# Antibody substitutions against AlpA

The target was AlpA, a putative DNA-binding transcriptional regulator from Pseudomonadota.

Target sequence: MTLELPGLLEKTAFLREKQLVGDAKKQIAGLLPFSRATLWRRVKNGTFPAPIKLSERTTAWSTAEIRKWIADPTGYRASNIHAYR

Starting antibody Fv, numbered sequentially along each chain: VH: QVQLQQSGPRLVRPSQTLSLTCAISGDSITRSFATHSWIRQSPSRGLEWLGRTRGFRPDYNDYAVSVKSRITVNPDTSRNQFTLQLNSVTPEDTALYYCARWAIVGGGGGDEETAYWGQGTLVTVSS VL: QSALTQPASVSGSPGQSITISCTGTSSDVGNPYVFNWYQQHPDKAPKVLLYEDSQRPSGVSSRFSGSKSGNTASLTISGLQAEDQADYHCSSYGSSSHLVFGGGTKLTVL

Here is the predicted structure of the unmutated complex.
Amino acid sequence: MTLELPGLLEKTAFLREKQLVGDAKKQIAGLLPFSRATLWRRVKNGTFPAPIKLSERTTAWSTAEIRKWIADPTGYRASNIHAYR
Amino acid sequence: QVQLQQSGPRLVRPSQTLSLTCAISGDSITRSFATHSWIRQSPSRGLEWLGRTRGFRPDYNDYAVSVKSRITVNPDTSRNQFTLQLNSVTPEDTALYYCARWAIVGGGGGDEETAYWGQGTLVTVSS
Amino acid sequence: QSALTQPASVSGSPGQSITISCTGTSSDVGNPYVFNWYQQHPDKAPKVLLYEDSQRPSGVSSRFSGSKSGNTASLTISGLQAEDQADYHCSSYGSSSHLVFGGGTKLTVL
Repeated sequence: MTLELPGLLEKTAFLREKQLVGDAKKQIAGLLPFSRATLWRRVKNGTFPAPIKLSERTTAWSTAEIRKWIADPTGYRASNIHAYR
Repeated sequence: QVQLQQSGPRLVRPSQTLSLTCAISGDSITRSFATHSWIRQSPSRGLEWLGRTRGFRPDYNDYAVSVKSRITVNPDTSRNQFTLQLNSVTPEDTALYYCARWAIVGGGGGDEETAYWGQGTLVTVSS
Repeated sequence: QSALTQPASVSGSPGQSITISCTGTSSDVGNPYVFNWYQQHPDKAPKVLLYEDSQRPSGVSSRFSGSKSGNTASLTISGLQAEDQADYHCSSYGSSSHLVFGGGTKLTVL
């Protein structure tokens, strides 16, 4: 069984891109209602939380920041302190 | 299809409380990735956002500074609706009132942001 | 005074292009304005033309396009048609995360 997004946010500190938006080639649905293109557009314009680099090859989103976005998905604005500009 | 249907009085006397209701059909008020707002329109001020509720977090609301001391927006998840209460109204509160649902929607793609508006309620505040 | 400034009116002839501006204050340095555009015909609720500065929802003509530079957004309508005569509003969420609207622009098609 796959946990719903609220339950998953309580059990893990980070989520990866393919968990968030899925993988259309593998027919895996994501947790969010938007495409990879929309995810990165919203990261760039500040309407979705910026990711962090856990390593050179590992980009992830803090579940704490995703929880803030879920609380206000249309009004969320990233702060100036996020590195992804 | 998501639809918003408004109800409430069209005439309110000064100092009374203006109460409006917005009923949602076609989707749940508690669906993630949506927020629900009240907006009013007058010739002198144009469109003016009043406040919002998030439906699934009803204990957090956000209100425009101009009305913050007088306004309450409450979800009613059991009736799939949300309400506006604006206390101590004056003639300056005369306006066309809209409810709106701002949502991130998507069929298979899931990547479109849109707004659904109620039909509008013209509220006159006068003696 | 609205925090978003639009011209009160613009006009154009059928087939022309017109541009409507929407300018926010610079008090939000470092927090980007993200703009939406709405079309409103008489006695109708507004409808979304553009979201996230330039994104067009399904069903909105490609004649409507948007851009942004700093705190100024622009809505461009190309190939102007009689049915484009309407009021046009912009909105944004500022650094306080409250929604604000511009004063609106009346477009007349001559």

All structures and effects on binding here were computed, and none was tested experimentally.

## Round 1: heavy G109S

The predicted outcome of heavy G109S was essentially no change in binding. The CDR-H3 glycine only grazed target S35, and serine made no consistent contact. Elsewhere, heavy F56 lost its packing against target I70 at no apparent cost. The starting sequence remained the working design.

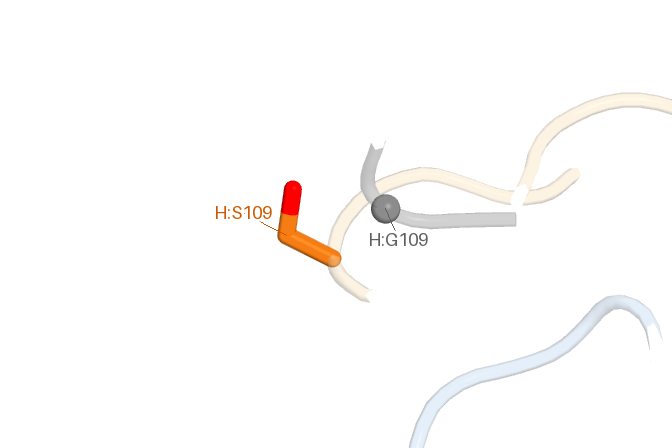
Heavy G109S, with the old residue in gray and the new in orange; target residues, blue in close-ups, are too distant to appear here. Here and below, any dashes link polar atoms that lie close in one sampled model; the text goes by what most predictions agree on, which may be fewer bonds.

## Round 2: heavy F33H

Heavy F33H brought a large loss of predicted affinity and was dropped. The CDR-H1 phenylalanine lay against target P33, W69 and P73, whereas the histidine variant could not be placed reliably. Histidine's smaller, more polar ring is probably a poor match for this hydrophobic patch.

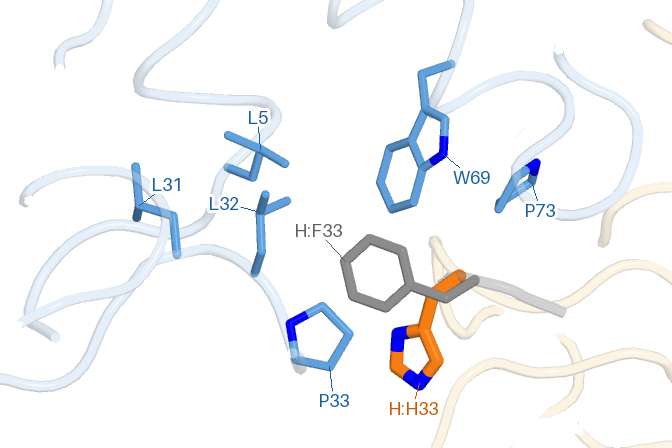
Heavy F33H beside target residues including P33, W69 and P73.

## Round 3: heavy R54Y

Weaker binding was computed for heavy R54Y, so it was set aside. In CDR-H2, the arginine packed against target A71 and D72, hydrogen-bonding to the backbone of the first and forming a salt bridge with the second. The variant gave no trustworthy structure, leaving the cause uncertain, though a rigid ring may be too bulky here.

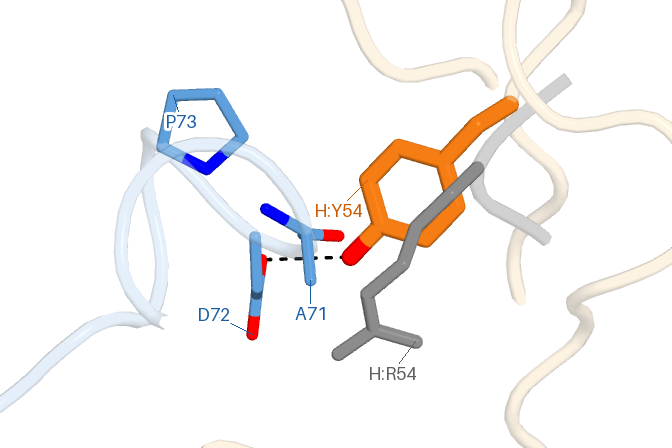
Heavy R54Y with target A71, D72 and P73.

## Round 4: heavy F56V

With heavy F56V, modeled binding stayed about level with the working design, which was retained. This CDR-H2 phenylalanine rested on target I70, while the shorter valine found no lasting partner. The ring's contact seemed to contribute little in this design.

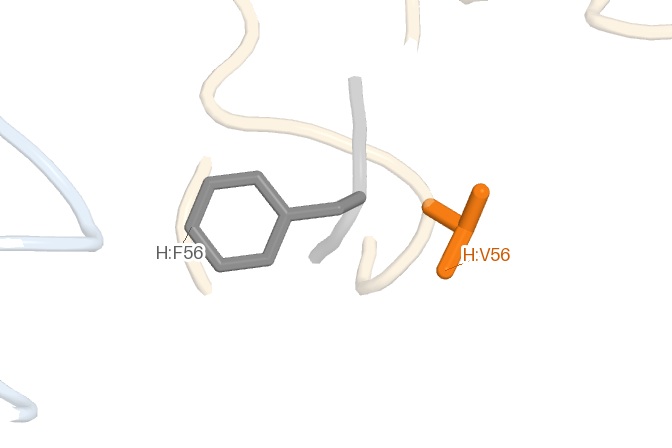
Heavy F56V, with the old binder overlaid on the new pose and no target residue near enough to draw.

## Round 5: heavy F33M

Heavy F33M made the predicted interaction weaker than the working design's and was discarded. No dependable pose showed whether methionine could cover target P33, W69 and P73. It is hydrophobic, but its flexible chain probably cannot replace a flat ring against prolines and tryptophan.

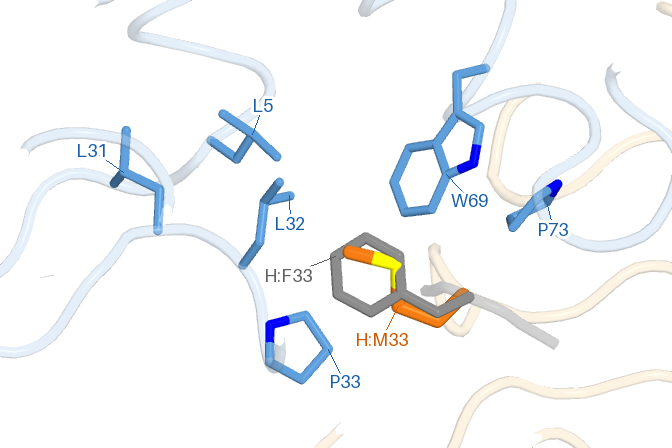
Heavy F33M near target L32, P33, W69 and P73.

## Round 6: light Y93Q

What light Y93Q did was sharply reduce predicted binding. The CDR-L3 tyrosine lay across target T74, G75 and R77, and the glutamine variant had no reliable placement. A broad aromatic face may cover that stretch in a way a slim polar side chain cannot. Tyrosine stayed.

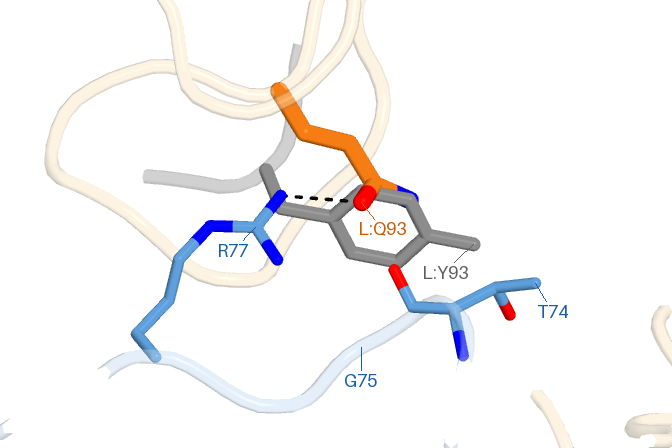
Light Y93Q with target T74, G75 and R77.

## Round 7: heavy F56R

The result of heavy F56R was no appreciable change in modeled binding, and the working design stood. Arginine gave up the ring's contact with target I70 without forming a stable replacement. Heavy R54 also lost its salt bridge to target D72, suggesting that neither interaction was essential.

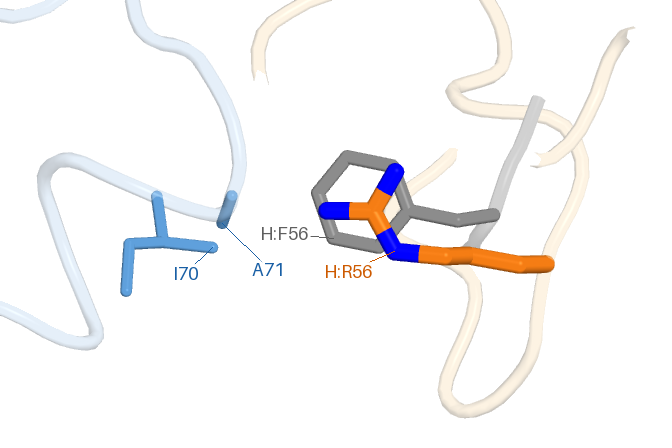
Heavy F56R beside target I70 and A71.

## Round 8: light G30R

Light G30R left predicted affinity near parity and was not adopted. Neither glycine nor arginine at this CDR-L1 position engaged the target consistently, so the added charge had no steady partner there. Nearby, light V34 traded its contact with target N45 for one with target R77.

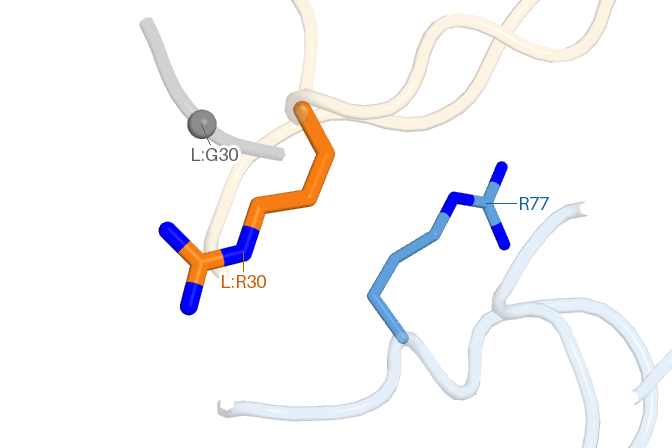
Light G30R and target R77, with the old binder overlaid on the new pose.

## Round 9: light G30F

Computed binding was about the same with light G30F. Unlike glycine, phenylalanine reached target R77 and packed against it. Aromatic rings often pair well with arginine, but this contact brought no evident benefit, and glycine was kept.

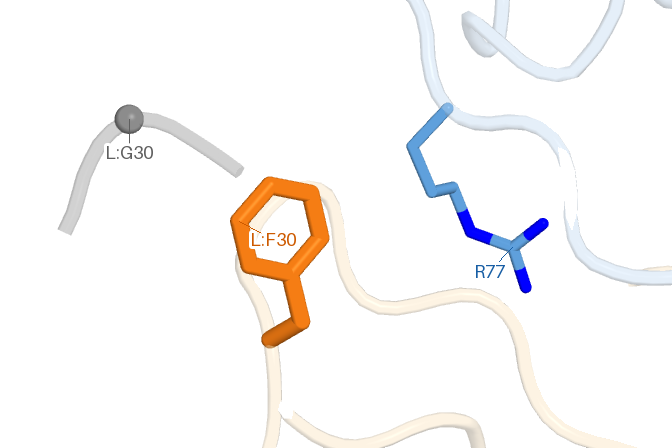
Light G30F and target R77, with the old binder superimposed on the new pose.

## Round 10: light N31P

With light N31P, predicted binding improved, and the variant became the working design. The CDR-L1 asparagine only brushed target A78, and proline had no persistent contact. Light V34 switched from target N45 to R77, but that had also happened in round 8 without a gain.

The contacts therefore did not explain the result. One possibility is that proline, which restricts the backbone, helped hold the loop in a favorable shape alongside light P32.

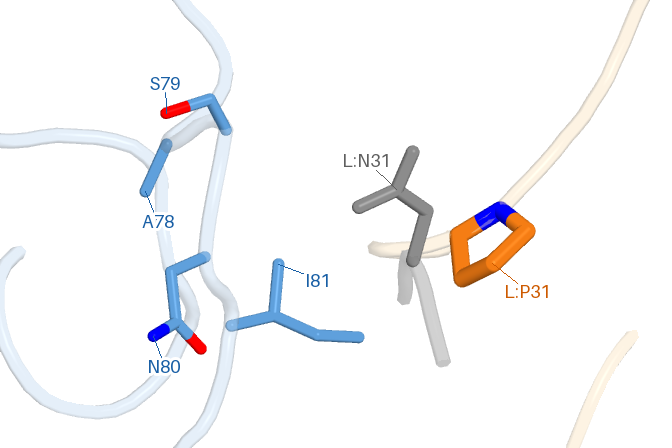
Light N31P with target A78, S79, N80 and I81.

## Round 11: light V34A

Relative to the new working design, light V34A weakened the modeled interaction and was rejected. The CDR-L1 valine sat against target T47 and R77, whereas alanine scarcely reached R77.

Light Y33 picked up packing with target N45 and a backbone hydrogen bond to target R77. However, heavy R54 and D111 lost their hydrogen bonds to the target backbone at A71 and S35, respectively, and heavy D111 came away from target F34. Trimming the valine may have altered how the whole antibody was seated.

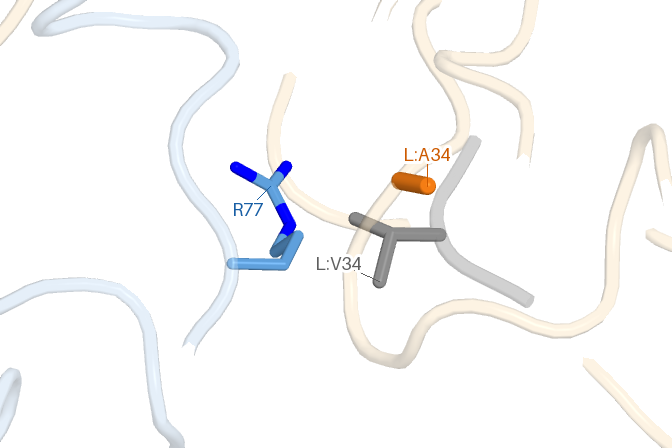
Light V34A and target R77, with the old binder laid over the new pose.

## Round 12: light V34Y

Light V34Y cut predicted binding severely, so valine stayed. The variant could not be positioned with confidence. The space that valine occupied against target T47 and R77 was probably too tight for tyrosine.

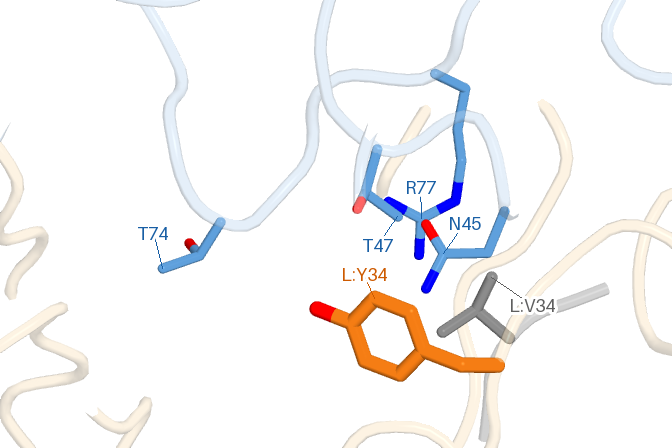
Light V34Y among target N45, T47, T74 and R77.

## Round 13: heavy F33V

The outcome of heavy F33V was a loss in predicted binding, and it was not kept. In the working design, phenylalanine touched target L32, P33 and W69; valine held P33 and W69 but lost L32. Together with histidine and methionine, this suggested that the patch favors a side chain that is large, nonpolar and aromatic at once.

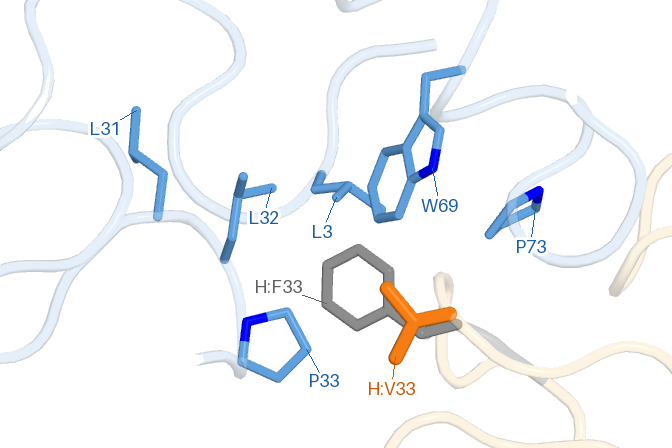
Heavy F33V near target L32, P33, W69 and P73.

## Round 14: heavy R54S

Heavy R54S gave a gain in predicted affinity and joined light N31P in the working design. Arginine's salt bridge to target D72 disappeared, and serine only skimmed target I70 and A71. Meanwhile, heavy F56 gained packing against target P6.

A small residue may have let CDR-H2 settle more comfortably, which would also fit tyrosine's poor showing here. A salt bridge does not always repay the cost of immobilizing a long side chain and stripping water from its charge.

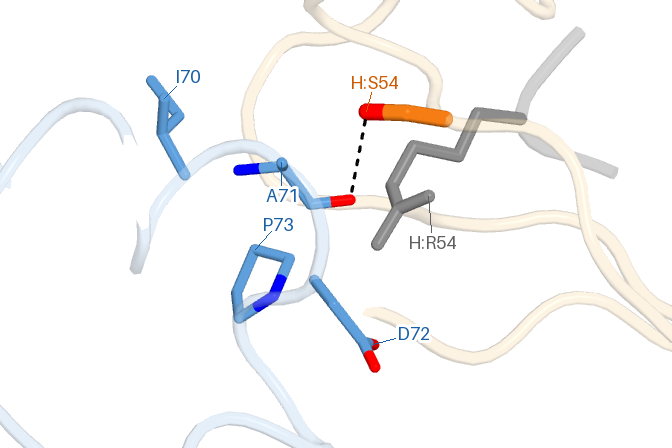
Heavy R54S with target I70, A71, D72 and P73.

## Round 15: light E52F

Binding was computed to be weaker with light E52F, which was dropped. The CDR-L2 glutamate formed salt bridges with target R41 and R42 and a hydrogen bond to target N45. Phenylalanine offered only packing against target R42 and T47, while heavy D111 lost contact with target F34 and light V34 with target T47. This positively charged stretch of helix appeared to prefer an acidic partner.

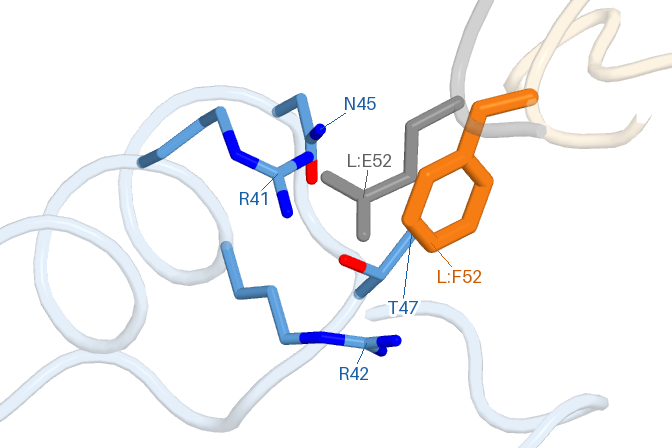
Light E52F with target R41, R42, N45 and T47.

## Round 16: heavy R57Y

With heavy R57Y, modeled binding improved on the working design, and the substitution was carried forward. The CDR-H2 arginine had made only glancing contact with target R67, a like charge. Tyrosine instead settled against target I70 and A71. Covering this nonpolar helix surface probably helped, as might removing some charge repulsion.

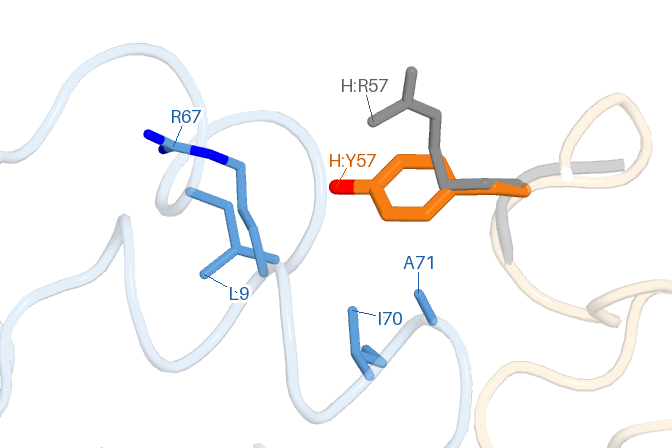
Heavy R57Y beside target L9, R67, I70 and A71.

## Round 17: light V34Q

Light V34Q made the predicted interaction weaker and was set aside. Glutamine kept valine's contacts with target T47 and R77, but light P32 no longer rested on target R77. With alanine and tyrosine also disfavored, the site seemed suited to valine's compact, branched shape.

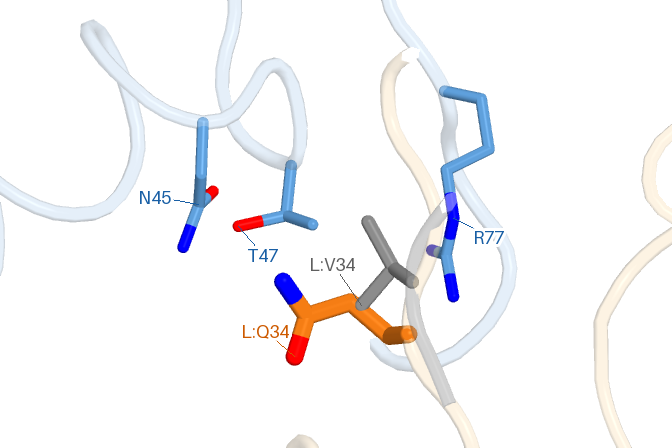
Light V34Q with target N45, T47 and R77.

## Round 18: heavy D111Y

What heavy D111Y did was reduce expected binding, so aspartate stayed. This CDR-H3 aspartate packed against target F34 and T38 and hydrogen-bonded to target T38 and the S35 backbone. Tyrosine kept the packing and extended it to target R42, but exchanged those hydrogen bonds for one to R42. Light Y93 also lost its packing on target T74. The short aspartate's polar fit was probably worth more than the ring's extra surface.

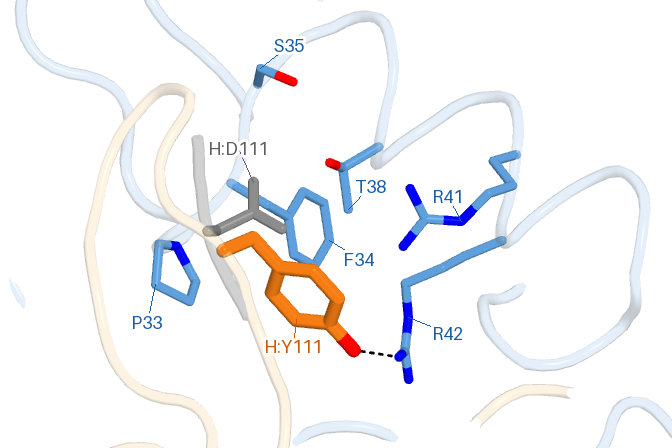
Heavy D111Y near target F34, S35, T38 and R42.

## Light N31P with heavy R54S/R57Y

The best design overall combined light N31P with heavy R54S/R57Y. Its predicted binding ranked far above that of the start, and its interface was modeled with moderate confidence.

Final design: VH: QVQLQQSGPRLVRPSQTLSLTCAISGDSITRSFATHSWIRQSPSRGLEWLGRTSGFYPDYNDYAVSVKSRITVNPDTSRNQFTLQLNSVTPEDTALYYCARWAIVGGGGGDEETAYWGQGTLVTVSS VL: QSALTQPASVSGSPGQSITISCTGTSSDVGPPYVFNWYQQHPDKAPKVLLYEDSQRPSGVSSRFSGSKSGNTASLTISGLQAEDQADYHCSSYGSSSHLVFGGGTKLTVL

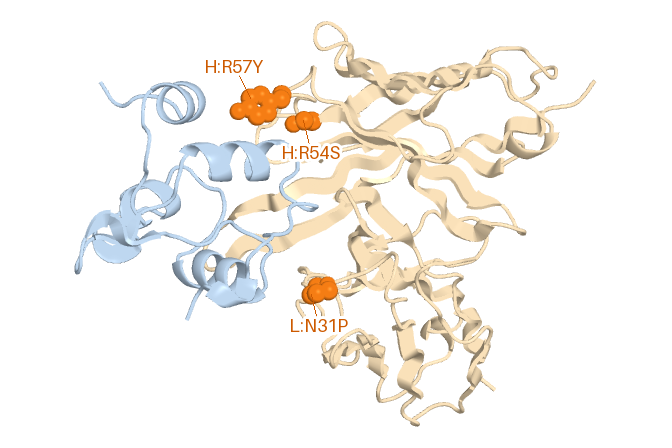
The final complex, with AlpA in pale blue, the antibody in pale orange and side chains that differ from the start as orange spheres.

## What AlpA wants from a binder

The predictions favored aromatic side chains at heavy F33, on the target's hydrophobic patch around P33 and W69; at heavy Y57, against target I70 and A71; and at light Y93, across target T74, G75 and R77. They favored acidic ones at light E52, facing target R41 and R42, and at heavy D111, hydrogen-bonded to target S35 and T38.

Size and shape also seemed to matter. The models preferred a compact valine at light 34, a small serine at heavy 54 and a proline at light 31, perhaps for its effect on the loop. Light 30, heavy 109 and heavy 56 tolerated the substitutions tried, although heavy F56 was varied only before it gained contacts with target P6 and L9.

The predictions argued against replacing heavy F33 or light Y93, trading light E52 or heavy D111 for an aromatic ring, resizing light V34, or putting a bulky side chain at heavy 54.